The target is a DinB family protein from Acidiferrobacter.

Target sequence: MTELERFRSLFNQQVLHTFDYLRTVGEPQWQGIPSDSEALYLGSRINKITIAALSRHLATAESHWISQLPSLPANGTMPMPEKDPVVEAVKTVPSFIDVYEKRHQKNMERLAMLGAADLDKRLVFAGRHYTGMGLLWSILGHHAYHLGQMDLLMRQQGVEAPEYMEWREKERVVG

Starting binder sequence: SDSEEKLAELIELAEELEKFGDNPEARILYEELIGVIQVIQQKGAEDPNSEEYREVVEEVFDAQSDRIRKAIEKARKS

Structure prediction before any mutation:
């Protein structure tokens, strides 16, 4: 397997696991404000750290990075992701999962079309230098980071989060 | 165009959903669908030949049309 194929396999597994998380929450938990206060660590960020905000960010960011990588000029700067109007317009968890799944399927197709030039391309994101392949590995880390935040928020609200190491098709080799 | 046909179908689905305003599930889906149609129409007004417009139409159509059709069918039976 190529490095890209190993990334695609691991990233897909992680995103599929994210869908399993989302299937366990209702709208009140999805939008629920964390158990914290302005006097504690979250402070003014309390509205940015909800399951809804995190999952919308994941859906938006995935397409943002993957769709732009092939068209970005060598040594180009990739802009920060902005809110996606479609993602923001969807208000229910089942509808959000439908949009996110379709978007992820498209992104998996986009990843399969990347070539060596895309992966070796030098670029800048958020003031840091990457190769295209390095950016993709950073996407995996970014997703895991936010999935961990979502897991904590689900547990704080008494939602039984799926076991992180429980994978669909347990006999399937990932990677 | 294929995008304009898909948009027209989404608008027709919204019109059909609107008929079931007393059904809470149908009303929520109507409000969502109207919101995404407005996003699509904004993109089309900016540049109807853009890949961005084509992609957003396709995304919404493929992701939501089946759920909406099922909700309409369910509402007709109740």
């Amino acid at each position: 397997m190529t490095e890209l194929e190993r990334f695609r396999s691991l990233f897909n597994q992680q995103v599929l696991h994210t869908f399993d998380y989302l299937r366990t929450v209702g709208e009140p938990q999805w939008q629920g404000i964390p158990s914290d206060s302005e006097a504690l660590y979250l402070g003014s960020r309390i509205n940015k750290i909800t399951i809804a905000a995190l999952s919308r960010h994941l859906a938006t960011a995935e397409s943002h990075w993957i769709s732009q990588l092939p068209s970005l000029p060598a040594n180009g700067t990739m802009p920060m992701p902005e809110k996606d109007p479609v993602v923001e317009a969807v208000k229910t968890v089942p509808s959000f999962i439908d949009v996110y799944e379709k978007r992820h399927q498209k992104n998996m197709e986009r990843l399969a079309m990347l070539g060596a030039a895309d992966l070796d391309k030098r670029l800048v994101f958020a003031g840091r230098h990457y190769t295209g392949m390095g950016l993709l590995w950073s996407i995996l880390g970014h997703h895991a980071y936010h999935l961990g935040q979502m897991d904590l928020l689900m547990r704080q609200q008494g939602v039984e989060a799926p076991e992180y190491m429980e994978w669909r098709e347990k006999e399937r080799v990932v990677g | 165009s294929d995008s304009e046909e898909k948009l027209a179908e989404l608008i027709e689905l919204a019109e059909e959903l609107e008929k079931f305003g007393d059904n809470p599930e149908a009303r929520i889906l109507y409000e969502e669908l109207i919101g995404v149609i407005q996003v699509i129409q904004q993109k089309g007004a900016e540049d109807p030949n853009s890949e961005e417009y084509r992609e957003v139409v396709e995304e919404v159509f493929d992701a939501q049309s089946d759920r909406i059709r099922k909700a309409i069918e369910k509402a007709r039976k109740s």

Every structure and outcome described here is a computational prediction, and no binding has been measured.

The first variant is V39L, in binder helix 2, where the valine rests against target P85. Introducing V39L is predicted to lower binding sharply. The complex cannot be modelled with confidence, so the leucine's contacts are unknown, though the site may lack room for a longer side chain. The starting design remains the baseline.

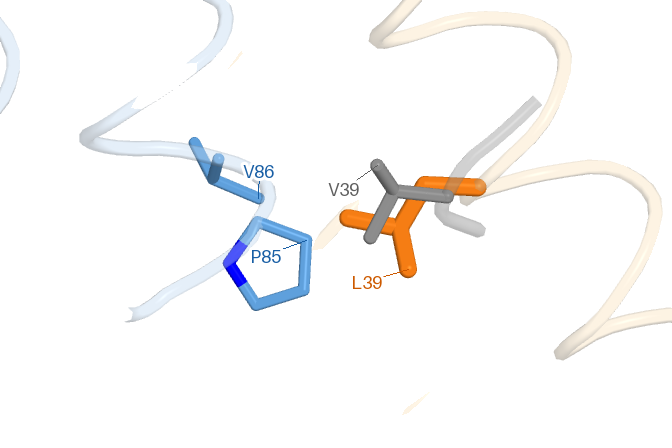
Close-up of V39L with target P85 and V86, showing the old side chain in gray, the new one in orange and target residues in blue. Throughout, dashed lines are the polar contacts of just the one model drawn; the description keeps to bonds found in a majority of the models.

G35A adds a methyl group in helix 2, where the glycine only grazes target A89. Applied to the baseline, it yields a tighter predicted binder and is carried forward. The alanine still only grazes A89, while binder E59 gains packing against target R103 and binder A63 loses it against target K102. These shifts do not clearly explain the gain; alanine may help by stabilizing the helix.

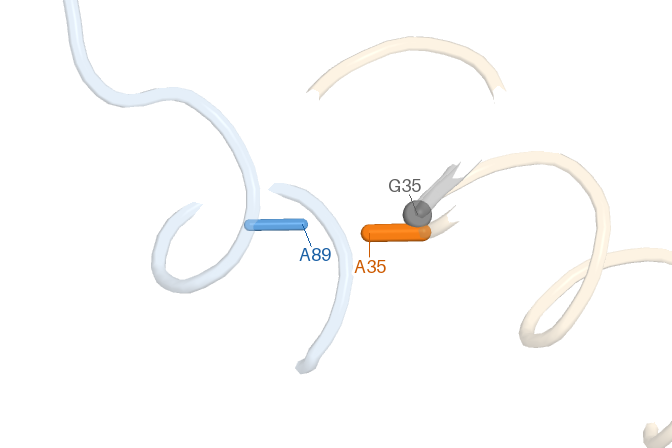
Close-up of G35A with target A89.

E59F replaces a helix 3 glutamate that packs against target V99 and R103 and forms a salt bridge with R103. The result is a large loss of predicted binding relative to the baseline. No reliable pose emerges, but phenylalanine cannot pair with the arginine's charge, which is a likely cause.

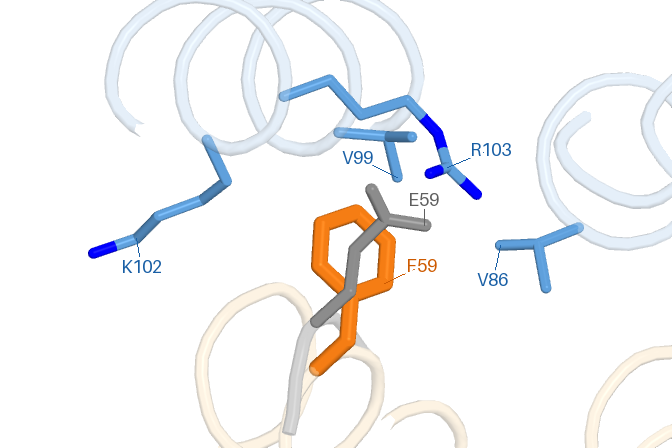
Close-up of E59F with target V86, V99, K102 and R103.

V56E alters a helix 3 valine that lightly brushes target V86. Next to the baseline, this variant is predicted to bind much worse. Its placement on the target is uncertain. A carboxylate may be poorly accommodated beside the nonpolar V86, where it could lose water without gaining a partner.

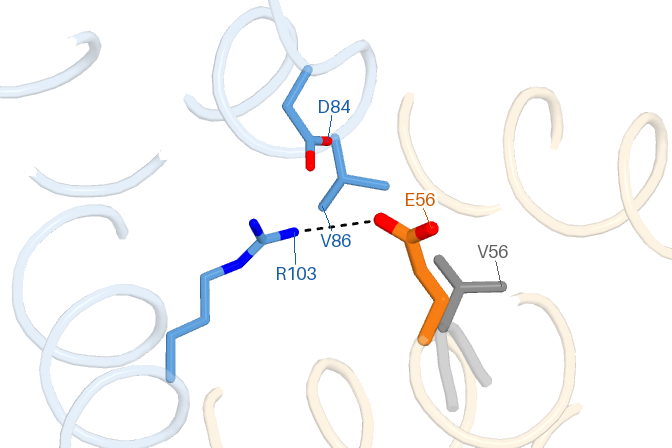
Close-up of V56E with target D84, V86 and R103.

E59Q swaps the glutamate that contacts target V99 and R103 for its neutral amide. The binder ends up with far weaker predicted binding. Glutamine still lies against R103, but the salt bridge and the V99 contact are gone. Since the side chains are nearly the same shape, the negative charge appears to be what matters.

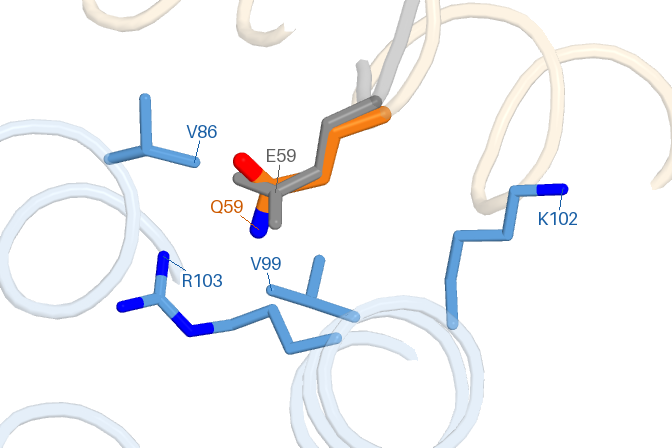
Close-up of E59Q with target V86, V99, K102 and R103.

E59L puts a branched hydrocarbon in place of the same salt-bridging glutamate. This variant is predicted to bind worse, although the drop is smaller than with glutamine or phenylalanine. Leucine packs against target V86, V99, K102 and R103. That broader contact may partly offset the missing ion pair, but the baseline keeps E59.

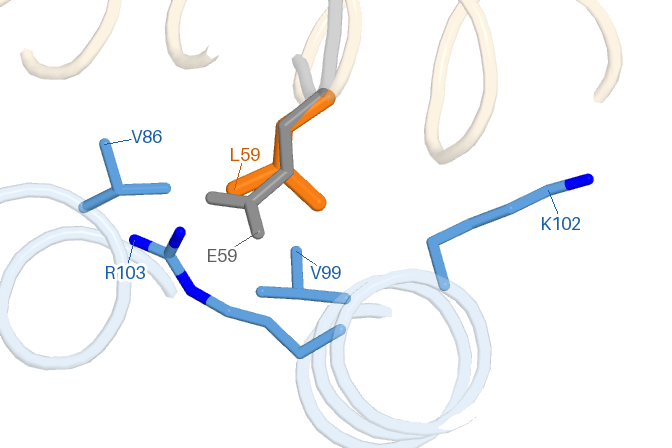
Close-up of E59L with target V86, V99, K102 and R103.

E55R reverses the charge of a helix 3 residue that forms salt bridges with target K106 and R110. Introducing it is expected to lower binding greatly. The modelling finds no dependable pose. An arginine here would forfeit the ion pairs and probably be repelled by this basic patch.

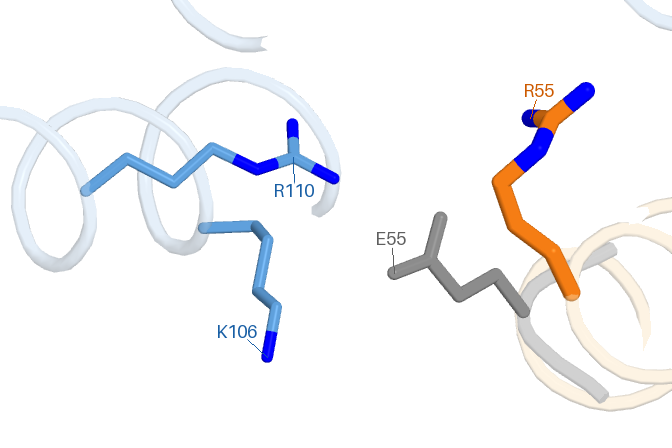
Close-up of E55R with target K106 and R110.

E55Q instead neutralizes the glutamate paired with target K106 and R110. It yields a much looser predicted binder. Glutamine makes only a glancing contact with R110, and the salt bridges disappear. Repulsion alone therefore seems insufficient to explain the results at position 55, which apparently needs an acid.

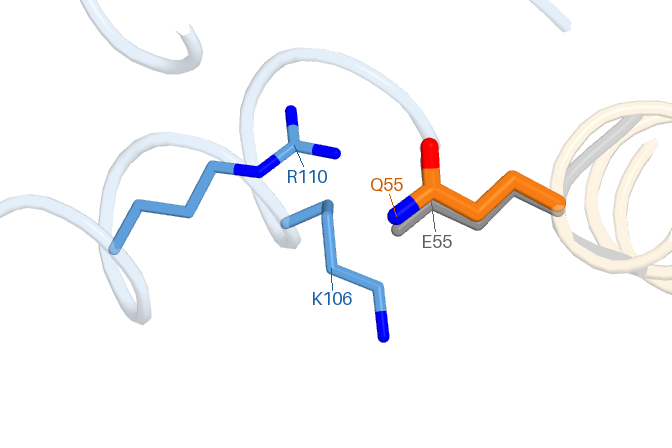
Close-up of E55Q with target K106 and R110.

Q64L changes a helix 3 glutamine that lies against target V99. The result is a large gain in predicted binding, and G35A/Q64L becomes the baseline. Leucine keeps the V99 contact and also reaches target S95, against which binder R67 now packs as well. A hydrocarbon probably suits the valine surface better than an amide, which is costly to bury without hydrogen bonds.

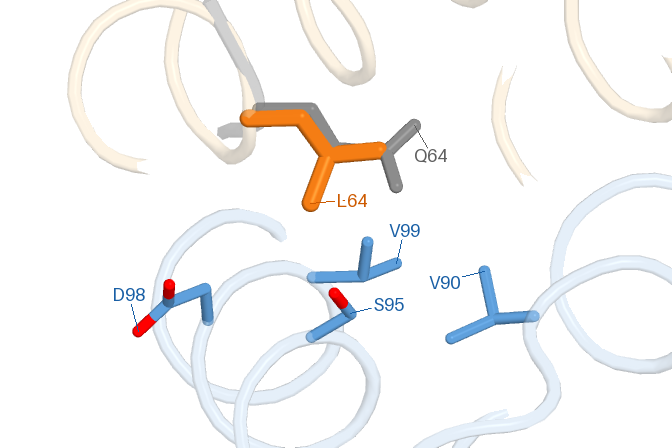
Close-up of Q64L with target V90, S95, D98 and V99.

V39L is next made in the G35A/Q64L background, where the valine still sits against target P85. Compared with the baseline, it is predicted to bind far worse. Leucine touches target P85 and V86, but binder V60 loses its contact with V86, and binder E59 no longer packs against target V99 or R103. The extra bulk seems to ease helix 3 away from the target, consistent with limited room at position 39.

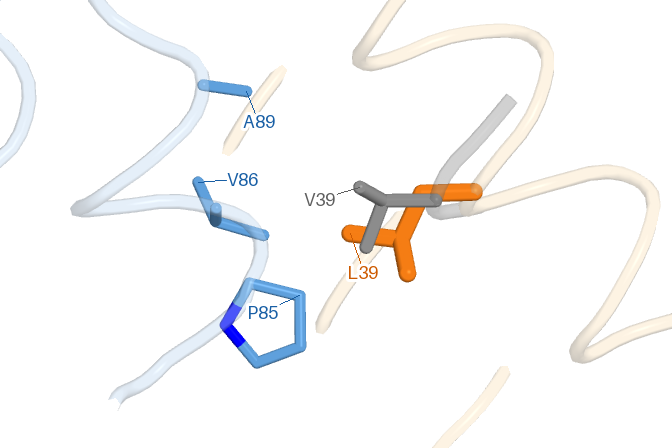
Close-up of V39L with target P85, V86 and A89.

E59F is also revisited in this background, where the glutamate retains its V99 contact and R103 salt bridge. The binder ends up with much poorer computed binding. The ring packs against target V86, V99, K102 and R103, and binder A63 shifts its contact from target D98 to K102. The salt bridge at position 59 is lost, as are those from binder E55 to target R110 and binder D62 to target K102. Phenylalanine reaches the same residues as leucine did, but its bulk may disturb neighboring ion pairs.

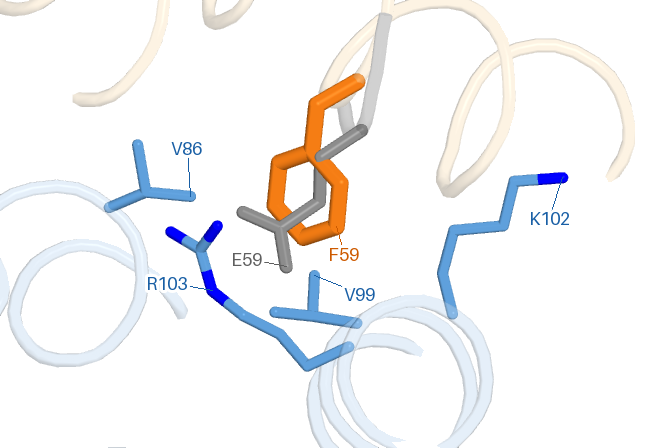
Close-up of E59F with target V86, V99, K102 and R103.

R67H shortens a helix 3 arginine that packs against target P94 and S95 and forms a salt bridge with target D98. This variant is predicted to bind much more weakly. The binder adopts a different pose, with the histidine against target P85. Histidine is short and mostly neutral, so it probably cannot maintain the D98 pairing that helps position the helix.

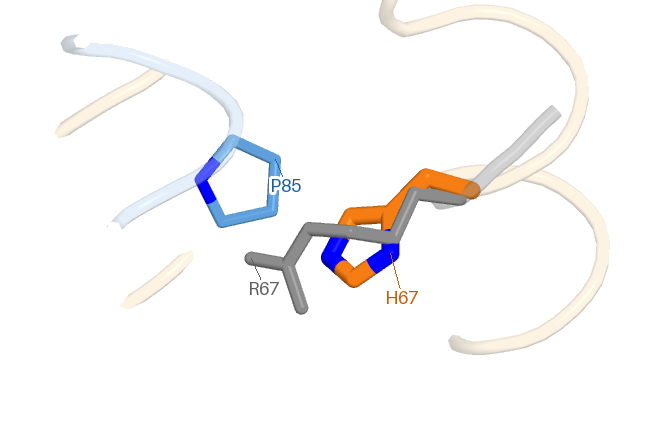
Close-up of R67H with target P85, with the previous binder laid onto the new pose.

D2T lies at the start of helix 1, where the aspartate has no persistent contact with the target. Introducing it leaves predicted binding essentially intact, and the baseline is unchanged. Threonine likewise makes no lasting contact. The salt bridge between binder D62 and target K102 drops out of the model, suggesting that it contributes little.

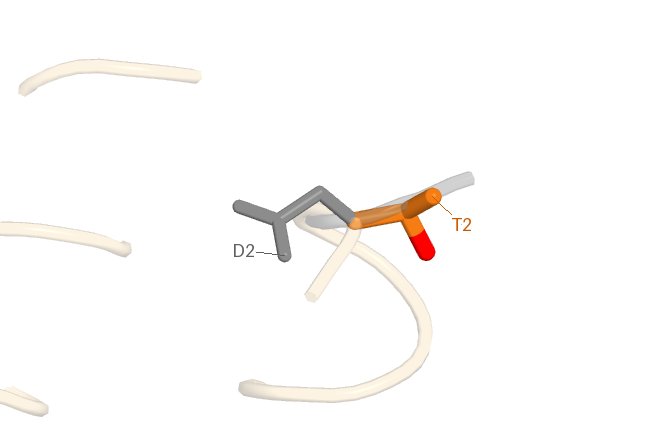
Close-up of D2T, with no target residue near enough to be drawn.

D62E lengthens a helix 3 aspartate that packs against target K102 and pairs with its charge. It yields a binder predicted to be about equivalent to the baseline and is not retained. Glutamate keeps the packing but not the salt bridge, again implying that this ion pair is dispensable.

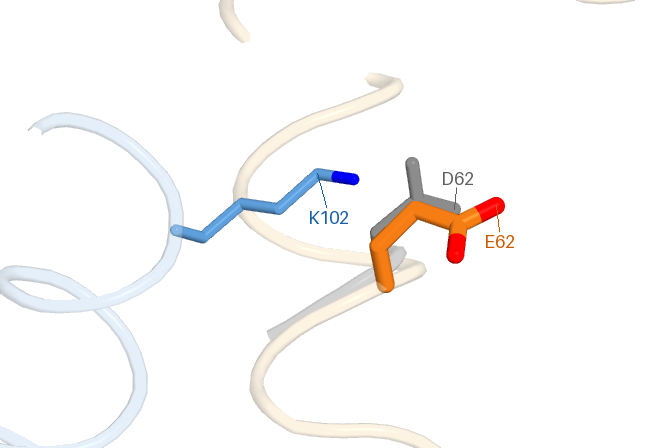
Close-up of D62E with target K102.

I28V trims a helix 2 isoleucine that just reaches target T92. The result is approximate parity in predicted binding, so the baseline stands. Valine makes the same marginal contact, and the missing carbon evidently adds little at this edge of the interface.

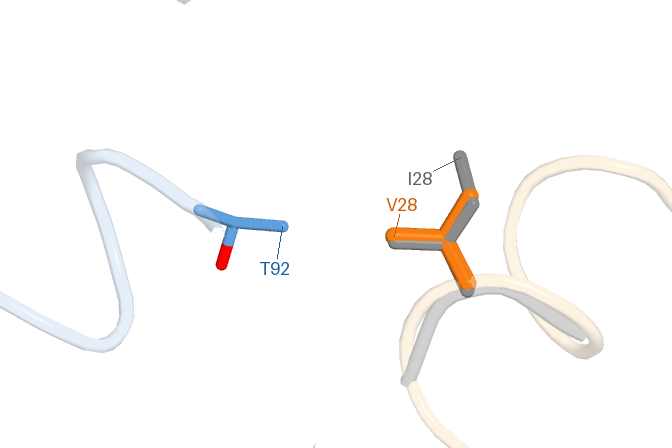
Close-up of I28V with target T92.

A63E replaces a helix 3 alanine that fits against target D98 and V99. Next to the baseline, the variant is predicted to bind far worse, and it is set aside. No trustworthy pose is obtained. Glutamate probably crowds this close contact and brings a like charge near D98, although the effects of size and charge cannot be separated.

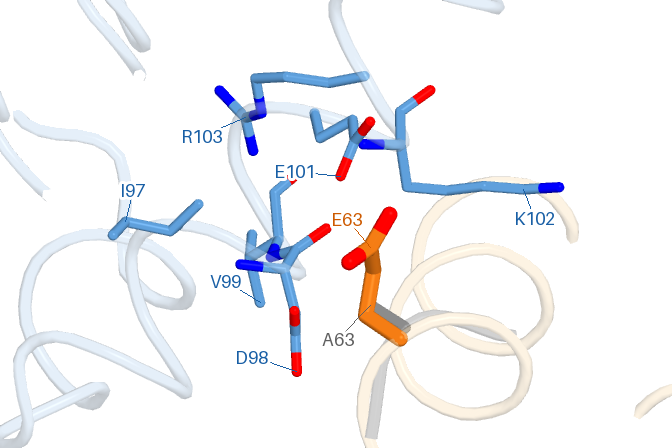
Close-up of A63E with target I97, D98, V99, E101, K102 and R103, with the variant laid onto the earlier design's pose.

The best design overall is G35A/Q64L, which has a confidently modelled interface and is predicted to bind much better than the starting design.

Final binder sequence: SDSEEKLAELIELAEELEKFGDNPEARILYEELIAVIQVIQQKGAEDPNSEEYREVVEEVFDALSDRIRKAIEKARKS

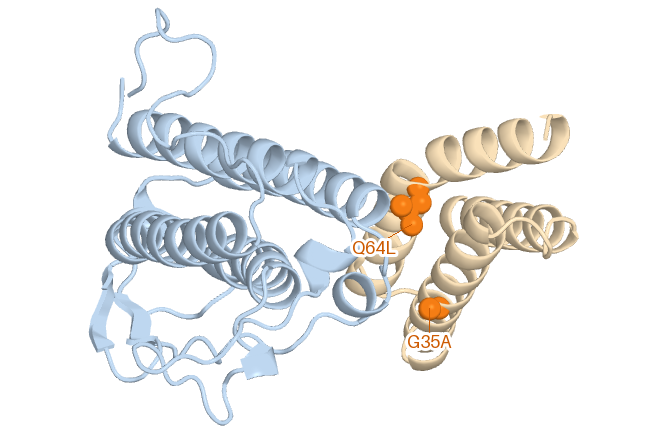
The whole final complex, with the target in pale blue, the binder in pale orange and the side chains that differ from the start as orange spheres.

For this target, the predictions favor a binder whose helix 3 complements the charges along the target helix: E55 facing R110 and K106, E59 facing R103, and R67 facing D98. Among these charged residues, they favor leucine at binder position 64 against target S95 and V99, a small alanine at 63, and valine rather than an acid at 56. In helix 2, alanine is preferred to glycine at 35 and valine to leucine at 39. Binder E32 hydrogen-bonds to the backbone of target K91 and T92 and to the T92 and S95 side chains, while binder V36 and V60 pack against target A89 and V86, respectively; these positions were not varied, so their importance is untested. Binder positions 2, 28 and 62 tolerate the modest substitutions tried. The predictions argue against removing the charges at 55, 59 or 67, adding bulk at 39, or placing glutamate at 56 or 63, and broader nonpolar contact at 59 does not make up for its salt bridge.